# Substitutions in a minibinder against a bacterial DUF5050 protein

The target is a bacterial DUF5050 domain-containing protein, possibly just one domain of it.

Target sequence: MRRCILFVMLIGVFLSAQQIEQLAFVSLLNGNEDIFLVNEDGTGLMQLTDDPGNDWQPKWSPDGRQIAFISDRNGNPDIFIMDADGKNVKNLSNSEANDWDPRWTVDGRILFLTDRNRYWELFIVDRDGSHLKPFLQGSIPEQHMCWSPDGTKIAEESDATGNWEIYIGDAERKQMVNITNNPADDIDPCWNESGTKIAFVSDRDGDQEIFVILPDGTGLRQITKNTVDDHTPQWRPKVK

The site is mostly loops, where target aromatics (Trp56, Trp100, Tyr119, Trp120) lie among charged residues (Glu33, Asp101, Arg118, Asp188). A 77-residue minibinder meets it with helices 2 and 3.

Starting binder: EEEELSEAAEEAIKVMEKAQKKFEEKAEKTKSKYKLRKAFEKVTEEMYKAQQKFKDDDDEQLKEVMSEIANSALPNV

A model of the two together, with the target as the first chain:
């Protein structure tokens, strides 16, 4: 019954809210780590995974239609994929090894790290699970600098002031400005696709919750408010 | 090459061992599963990058060392 009610709400939100952006995130709402979806205004909360394992590191496909994620539901971390509504869950990597750090290529395939051959290797797989093979180009695509989508700004967490804060800098000048400035820890910044908003994690209310702020430090809003940790916010790209 | 590790292989092992030590220090400081997983993500990328610095593909000793380092970092969520 709760799953049917949430599903109906999300369908209505998608049909009426083409301009409202969404976030995927990880939450402990049901005792284990599961992936959720929420509108940027805090409405339309939907649980996407509900298996007994832990699910983390959601990554949106470039077309905004699917999510790759890590799950340990089969006893070890594997790379999974699902539709944006949580349906059609597939284990893409299905190994006895540890599979980590999924990333989408521009053409919609999935790269990931695996230790299946006794050392860390980069593998690639099609979204339907076919053509699983080593990726011989050798370089991991950059995703950790928290660059704005146009490459002109960087968002980074730093504890230089005694607690974690989010700093924004101009890529050409590297003058970093603290945009969160409060006693709590503020971490894990994530730019939306247009570069106009930053999602982050803050424990200012006692537990980790998802917040959104504008790059100029204004417009702070709390997106999730509950009694458990919520983390790893990931903006959904425009559906293509 | 088979009789002793190349300079590139020795440097890669040192980078991987340093990355492992950083992870172990971070793991002792945090009880957060989320923060531990973020630290592990960084260490596996550092290990992968170190592994890519040598182009010789048949150093059995290096593969054994890399496997031991990788396996010692994994279990501690």
């Amino acid at each position: 019954m709760r799953r049917c009610i949430l599903f109906v709400m999300l369908i209505g939100v998608f049909l009426s809210a083409q301009q409202i952006e969404q976030l995927a995130f990880v939450s402990l709402l049901n005792g284990n780590e599961d992936i959720f979806l929420v509108n940027e205004d805090g409405t339309g909360l939907m649980q996407l995974t509900d298996d007994p394992g832990n699910d983390w590191q959601p990554k949106w496909s470039p077309d905004g239609r699917q999510i790759a994620f890590i799950s340990d539901r089969n006893g070890n971390p594997d790379i999974f994929i699902m539709d944006a509504d949580g349906k059609n869950v597939k284990n893409l990597s299905n190994s006895e090894a540890n599979d980590w750090d999924p990333r989408w290529t521009v053409d919609g395939r999935i790269l990931f790290l695996t230790d299946r051959n006794r050392y860390w290797e980069l593998f690639i797989v099609d979204r339907d699970g076919s053509h699983l093979k080593p990726f011989l180009q050798g370089s991991i695509p950059e995703q950790h600098m928290c660059w704005s989508p146009d490459g002109t700004k960087i968002a980074e967490e730093s504890d230089a002031t005694g607690n974690w804060e989010i700093y924004i800098g101009d890529a050409e000048r590297k003058q970093m400005v603290n945009i969160t400035n409060n006693p709590a820890d503020d971490i894990d910044p994530c730019w939306n696709e247009s570069g106009t908003k930053i999602a982050f994690v803050s424990d200012r209310d006692g537990d980790q919750e998802i917040f959104v702020i504008l790059p100029d430090g204004t417009g702070l809003r709390q997106i999730t408010k509950n009694t458990v940790d919520d983390h790893t916010p990931q903006w959904r790209p425009k559906v293509k | 090459e088979e009789e002793e590790l190349s300079e590139a292989a020795e440097e890669a092992i040192k980078v991987m061992e340093k990355a492992q030590k950083k992870f172990e220090e971070k793991a002792e400081k945090t009880k957060s599963k989320y923060k531990l997983r973020k630290a592990f993500e960084k260490v596996t990328e550092e290990m992968y990058k170190a592994q890519q610095k040598f182009k010789d593909d048949d150093d059995e000793q290096l593969k054994e060392v890399m496997s031991e380092i990788a396996n010692s970092a994994l279990p501690n969520v």

All structures and effects here are computer predictions, not measurements. Each round alters the parent, the best binder so far.

## Round 1: Tyr34Glu, Phe40Ile, Glu41Leu, Glu45Thr

Problem: What follows from replacing aromatics and acids along helix 2?

Solution: Predicted binding is greatly reduced, with no reliable docking. The parent's Tyr34 hydrogen-bonds to target Asp188, which could repel a glutamate. Phe40 lies against target Trp100 and Trp120, and isoleucine offers less surface. No single substitution can be blamed.

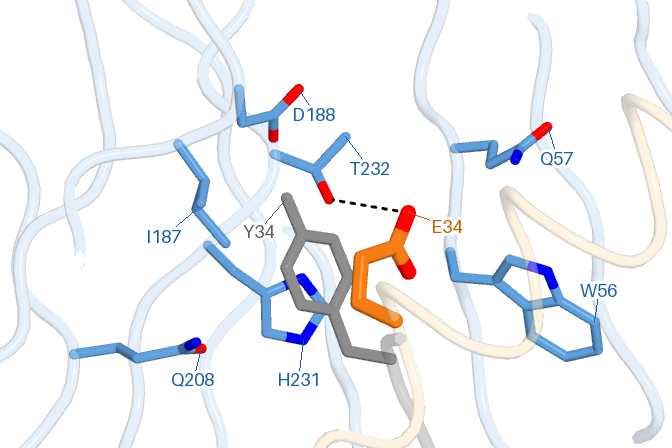
Tyr34Glu near target Asp188 and His231, with old side chains gray, new ones orange and target residues blue. Only one of the repeated predictions is pictured each time, with dashes for its possible hydrogen bonds; only those that persist from model to model count as bonds in the text.

## Round 2: Phe40Leu, Glu45Asp, Glu60Arg, Met66Glu

Problem: How does the binder take shorter helix 2 side chains and altered helix 3 charges?

Solution: The set is predicted to be severely damaging, and placement becomes uncertain. Glu60 and Met66 have no stable target partners, so suspicion falls on losing Phe40's ring or shortening Glu45, which pairs with target Arg103.

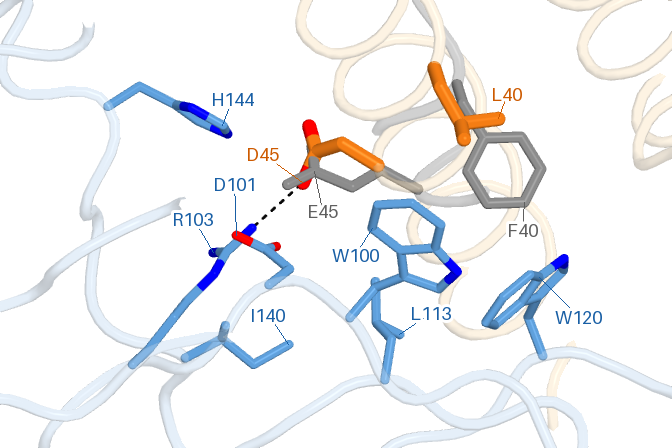
Glu45Asp and Phe40Leu near target Trp100, Arg103 and Trp120.

## Round 3: Tyr34Leu, Arg37Lys

Problem: What do leucine and lysine do at these helix 2 positions?

Solution: They are predicted to diminish binding sharply, leaving no dependable pose. Leucine cannot hydrogen-bond to target Asp188. Lysine keeps the charge but lacks the flat guanidinium of Arg37, which pairs with target Glu33 and rests on Trp56 and Trp100.

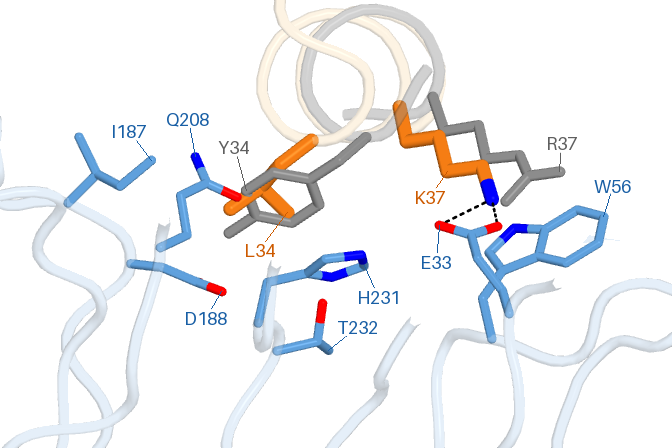
Tyr34Leu and Arg37Lys near target Glu33, Trp56 and Asp188.

## Round 4: Arg37Trp, Thr44Lys, Gln52Leu, Ala70Trp

Problem: What happens with added bulk on both helices?

Solution: Predicted binding is reduced, and the pose is unresolved. Tryptophan cannot make Arg37's salt bridge, and larger residues at 44 and 70 may crowd target Trp120.

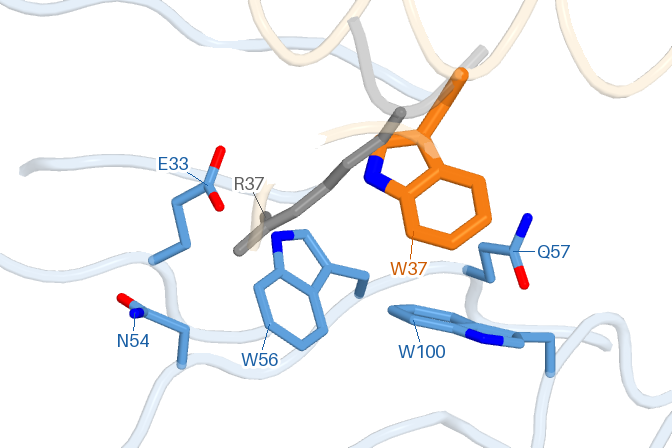
Arg37Trp near target Glu33, Trp56 and Trp100.

## Round 5: Tyr48Gln, Leu74Ser

Problem: How do smaller polar residues fare, one in each helix?

Solution: The pair is predicted to be highly damaging, and no trustworthy complex emerges. The parent's Tyr48 nestles among target Leu113, Trp120, Leu122 and Ile140, while Leu74 touches target Asn98 and Trp120. The replacements probably cover these largely hydrophobic surfaces poorly.

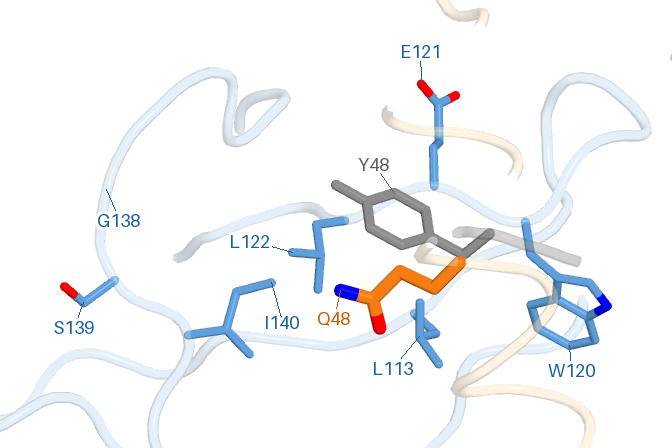
Tyr48Gln near target Leu113, Trp120, Leu122 and Ile140.

## Round 6: Lys38Ile, Glu41Leu, Glu45Gly, Gln52Leu

Problem: What if helix 2 becomes less polar?

Solution: Predicted binding is strongly reduced, without a credible pose. The new residues cannot reproduce Lys38's salt bridges to target Glu157 and Asp188, or Glu41's hydrogen bond to target Gln57. Glycine may also loosen the helix.

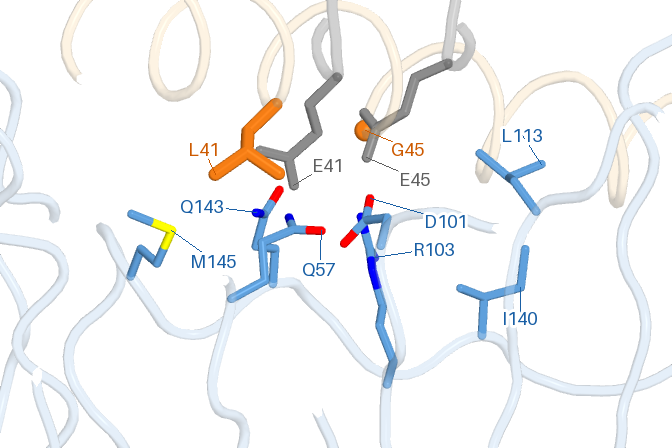
Glu41Leu and Glu45Gly near target Gln57, Asp101 and Arg103.

## Round 7: Arg37Phe

Problem: What does an aromatic ring alone do here?

Solution: It is predicted to diminish binding, and docking is uncertain. Phenylalanine could stack on tryptophans but cannot pair with target Glu33, suggesting that packing alone is insufficient.

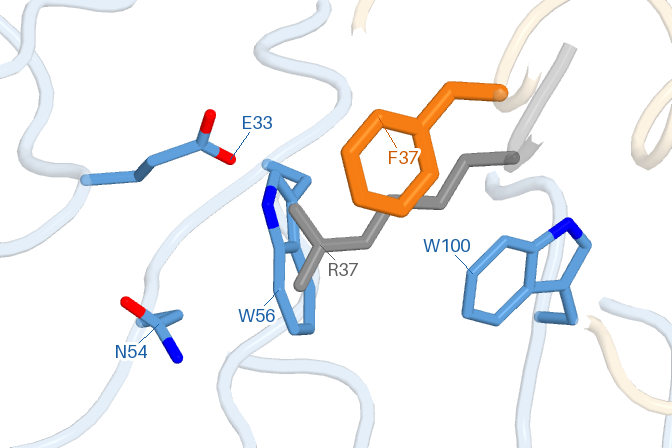
Arg37Phe near target Glu33, Trp56 and Trp100.

## Round 8: Thr44Ile, Ala70Thr

Problem: How do slightly larger, branched residues fare in the two helices?

Solution: Predicted binding is improved, and both enter the parent. Ile44 extends threonine's contact with target Trp120 to Trp100 and Leu113. Thr70 packs against and hydrogen-bonds to target Trp120, which alanine only grazes. Together they seem to outweigh contacts lost elsewhere.

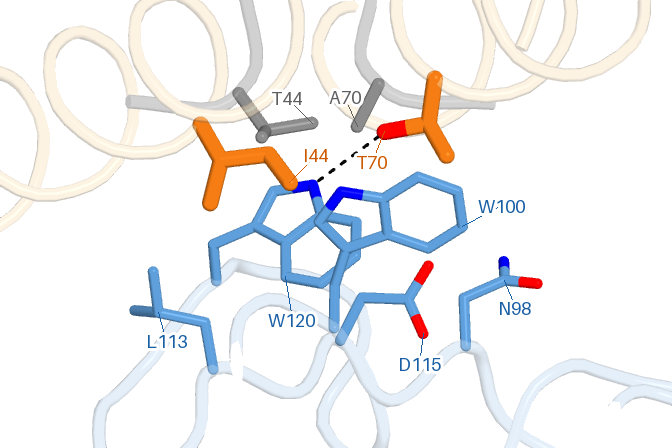
Thr44Ile and Ala70Thr near target Trp100, Leu113 and Trp120.

## Round 9: Tyr34His

Problem: What does a smaller polar ring do in helix 2?

Solution: It is predicted to boost binding and is carried forward. In this parent, tyrosine only packs against target Met145, Asp188 and Thr232. Histidine, both a donor and an acceptor, hydrogen-bonds to target Asp188 and His231, likely suiting this polar patch better. Binder Lys35 also gains salt bridges to target Asp185 and Asp203.

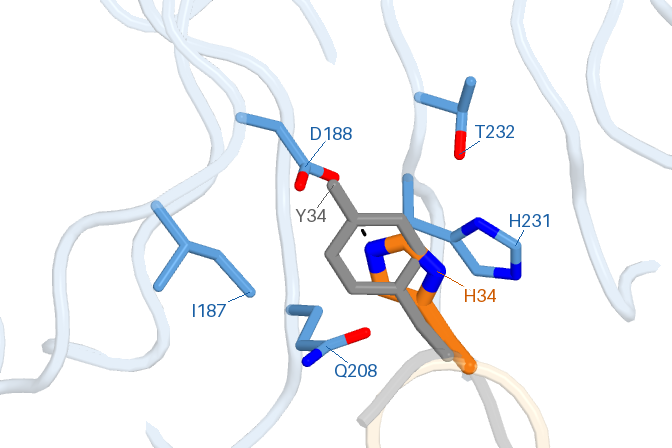
Tyr34His near target Asp188 and His231, with the old binder laid onto the new pose.

## Round 10: Arg37Asn

Problem: How does a short, neutral amide compare with arginine?

Solution: Predicted binding is reduced. Asparagine still touches target Trp100 but loses Trp56 and the Glu33 salt bridge, so arginine's reach and charge both appear useful.

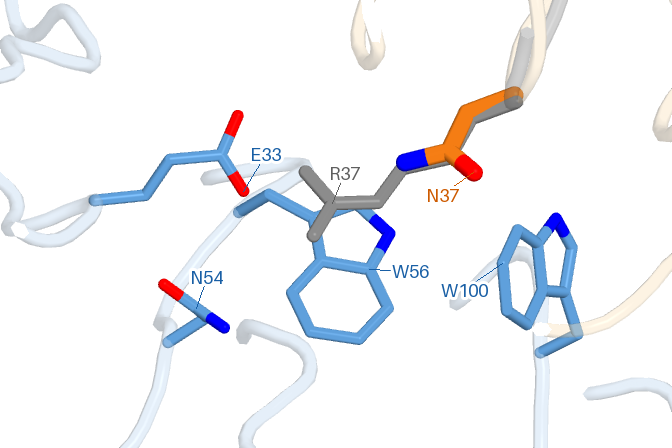
Arg37Asn near target Glu33, Trp56 and Trp100.

## Round 11: Glu45Lys, Ser67Trp

Problem: What comes of reversing a helix 2 charge and enlarging a helix 3 residue?

Solution: Predicted binding is essentially unchanged, so the parent stays. Lys45 pairs with target Asp101 but approaches the like-charged Arg103. Trp67 leans on target Arg118, while binder Glu60 and Lys63 lose hold of it. Gains and losses may cancel.

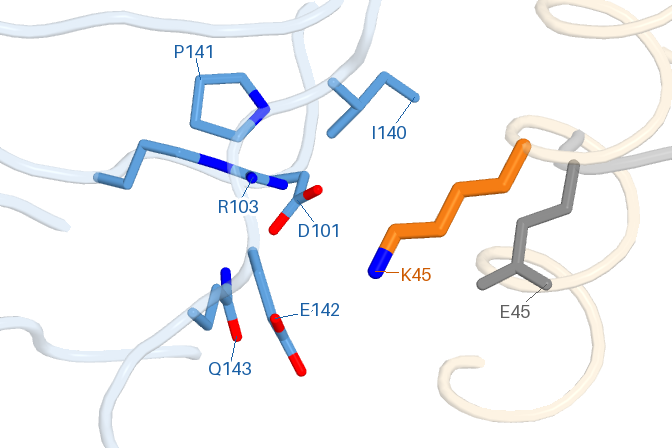
Glu45Lys near target Asp101, Arg103 and Ile140.

## Round 12: Asp59Val, Glu64Tyr

Problem: What happens when helix 3 gives up these acids?

Solution: The pair is predicted to be tolerated, without benefit, and is dropped. Valine loses Asp59's faint contact with target Tyr119. Tyrosine, like Glu64, only brushes target Arg118.

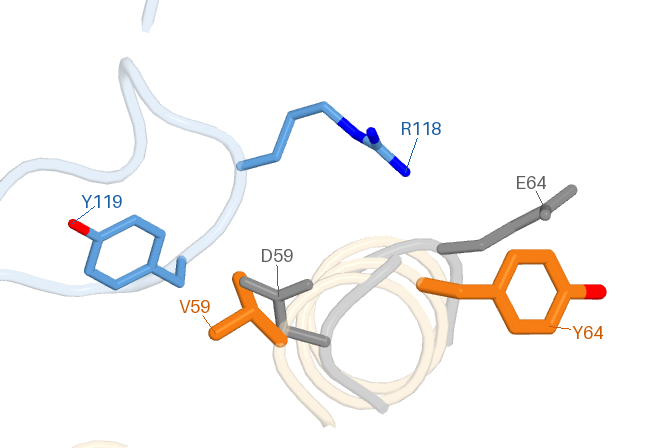
Glu64Tyr and Asp59Val near target Arg118 and Tyr119.

## Round 13: Glu41Thr, Glu45Gln

Problem: How do neutral polar residues compare with these helix 2 acids?

Solution: They are predicted to be damaging. Thr41 keeps a hydrogen bond to target Trp100 but loses the one to Gln57, perhaps being too short. Gln45 gains a hydrogen bond to target Asp101, apparently without compensating.

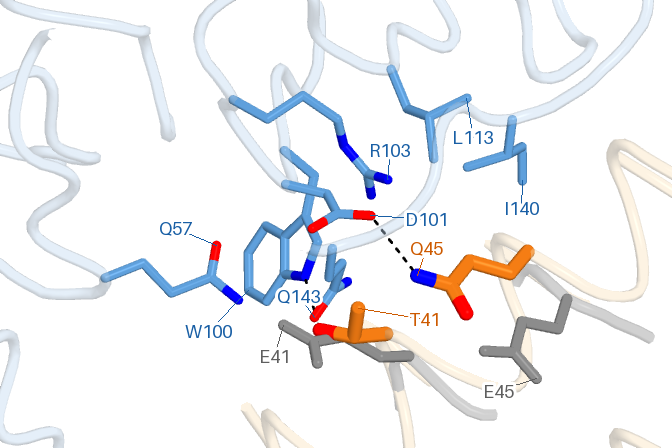
Glu41Thr and Glu45Gln near target Gln57, Trp100 and Asp101.

## Round 14: Phe40Leu, Phe54Ala

Problem: What follows from removing these helix 2 rings?

Solution: Predicted binding is greatly reduced. Leu40 retains target Trp100 but loses Trp120. Phe54 has no lasting target contact, yet may brace the binder's fold, since helix 3 contacts with target Arg118 and Tyr119 also shift. Either substitution could be responsible.

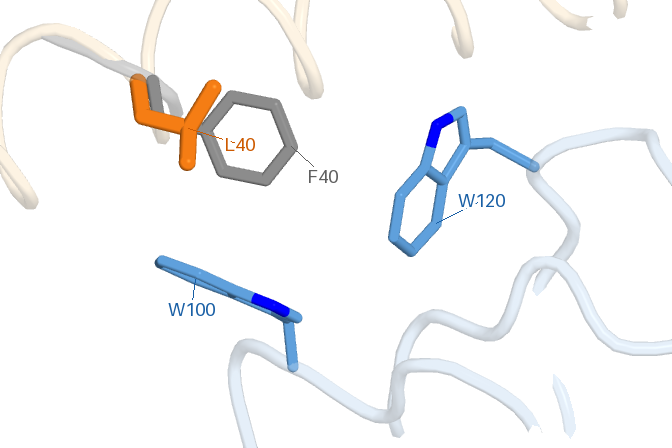
Phe40Leu near target Trp100 and Trp120.

## Round 15: Glu45Gln

Problem: What does this amide do on its own?

Solution: Predicted binding is about unchanged, and the parent stands. Glutamine settles against target Ile140, which glutamate merely skims. This points to Glu41Thr as the likely cost in round 13.

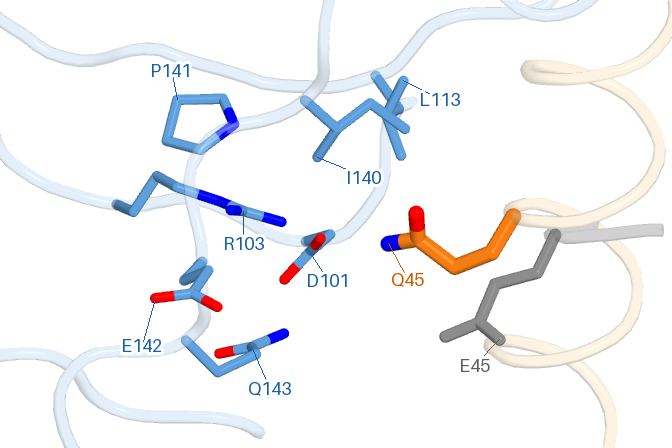
Glu45Gln near target Asp101, Arg103 and Ile140.

## Round 16: Lys42Thr, Leu62Phe

Problem: What if a helix 2 residue shrinks while one in helix 3 grows?

Solution: The combination is predicted to diminish binding. Threonine loses Lys42's hydrogen bond to target His144. Phe62 finds no target partner but may nudge helix 3, as binder Thr70 loses its hydrogen bond to target Trp120.

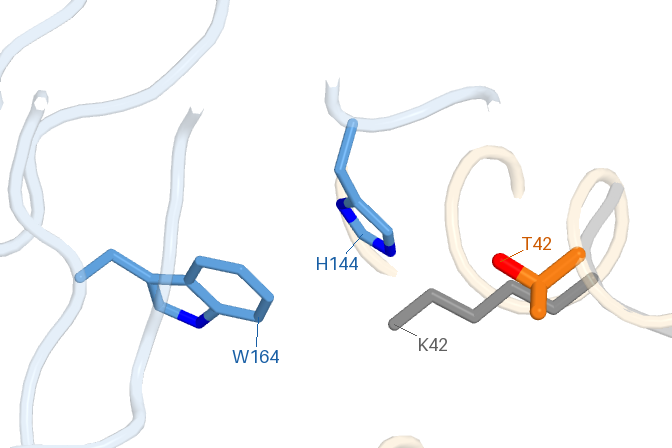
Lys42Thr near target His144 and Trp164.

## Round 17: Gln51Ala, Lys63Arg, Glu64Asp, Leu74Met

Problem: How do a trimmed helix 2 residue and conservative helix 3 substitutions combine?

Solution: They are predicted to be advantageous, and all join the parent. Arg63 adds a hydrogen bond to the target Asn117 backbone, Asp64 forms a salt bridge with target Arg118, and flexible Met74 reaches target Trp100 as well as Asn98. Ala51 still touches target Tyr119 but gives up a hydrogen bond to the Trp120 backbone. Individual contributions cannot be separated.

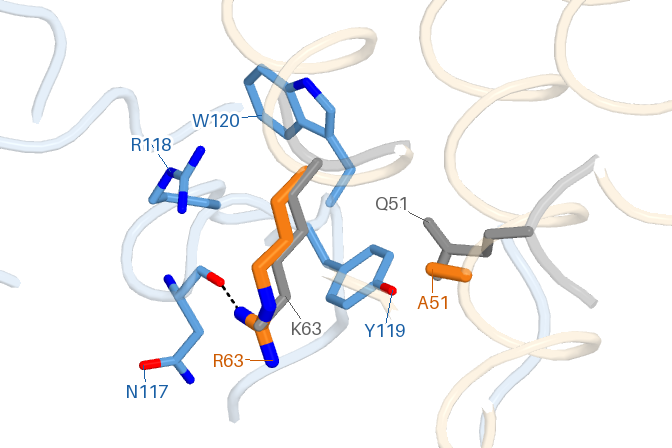
Lys63Arg and Gln51Ala near target Asn117, Arg118, Tyr119 and Trp120.

## Round 18: Lys35Thr, Ala51Tyr

Problem: What comes of removing a charge and adding a ring in helix 2?

Solution: Predicted binding is roughly unchanged, and neither is kept. Thr35 loses the salt bridge to target Asp185, while Tyr51, like alanine, contacts target Tyr119. The contacts do not explain why that loss goes unpenalized.

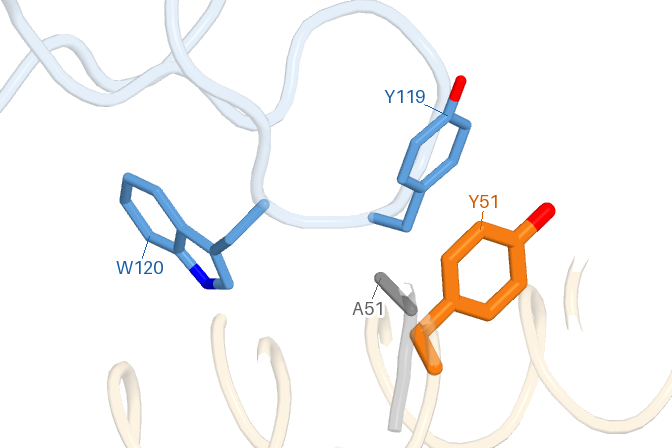
Ala51Tyr near target Tyr119 and Trp120.

## What the predictions favor

The best design comes from round 17 and carries Tyr34His, Thr44Ile, Gln51Ala, Lys63Arg, Glu64Asp, Ala70Thr and Leu74Met. Its predicted binding is greatly improved over the start, with a confidently modelled interface.

Final binder: EEEELSEAAEEAIKVMEKAQKKFEEKAEKTKSKHKLRKAFEKVIEEMYKAAQKFKDDDDEQLRDVMSEITNSAMPNV

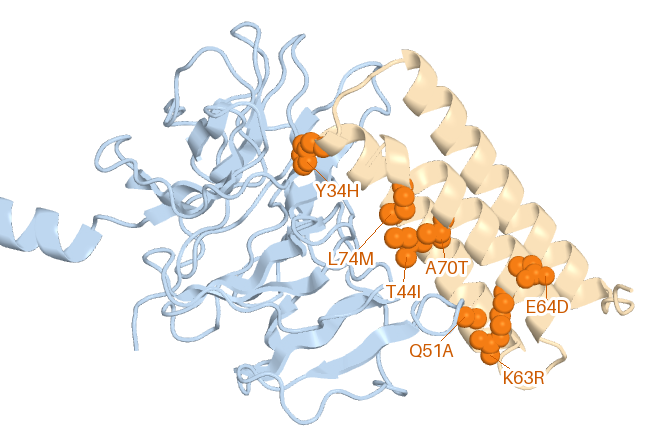
The final complex, with the target pale blue, the binder pale orange and side chains differing from the start as orange spheres.

The predictions favor close packing around target Trp100 and Trp120, supplied by binder Phe40, Ile44, Met74 and a small hydrogen-bonding Thr70. Binder Tyr48 covers the neighboring hydrophobic patch.

Polar contacts flank this center. The clearest preferences, from single substitutions, are histidine at binder position 34, facing target Asp188 and His231, and arginine at 37, facing target Glu33 and Trp56. Grouped substitutions suggest keeping long, charged or hydrogen-bonding side chains at 38, 41 and 42, with Arg63 and Asp64 gripping the target loop around Arg118. Binder positions 45 and 51 appear more permissive.

The predictions argue against neutral replacements for binder Arg37 and, less certainly, against shrinking the aromatics at 40, 48 and 54, crowding target Trp120, or stripping polar groups from helix 2.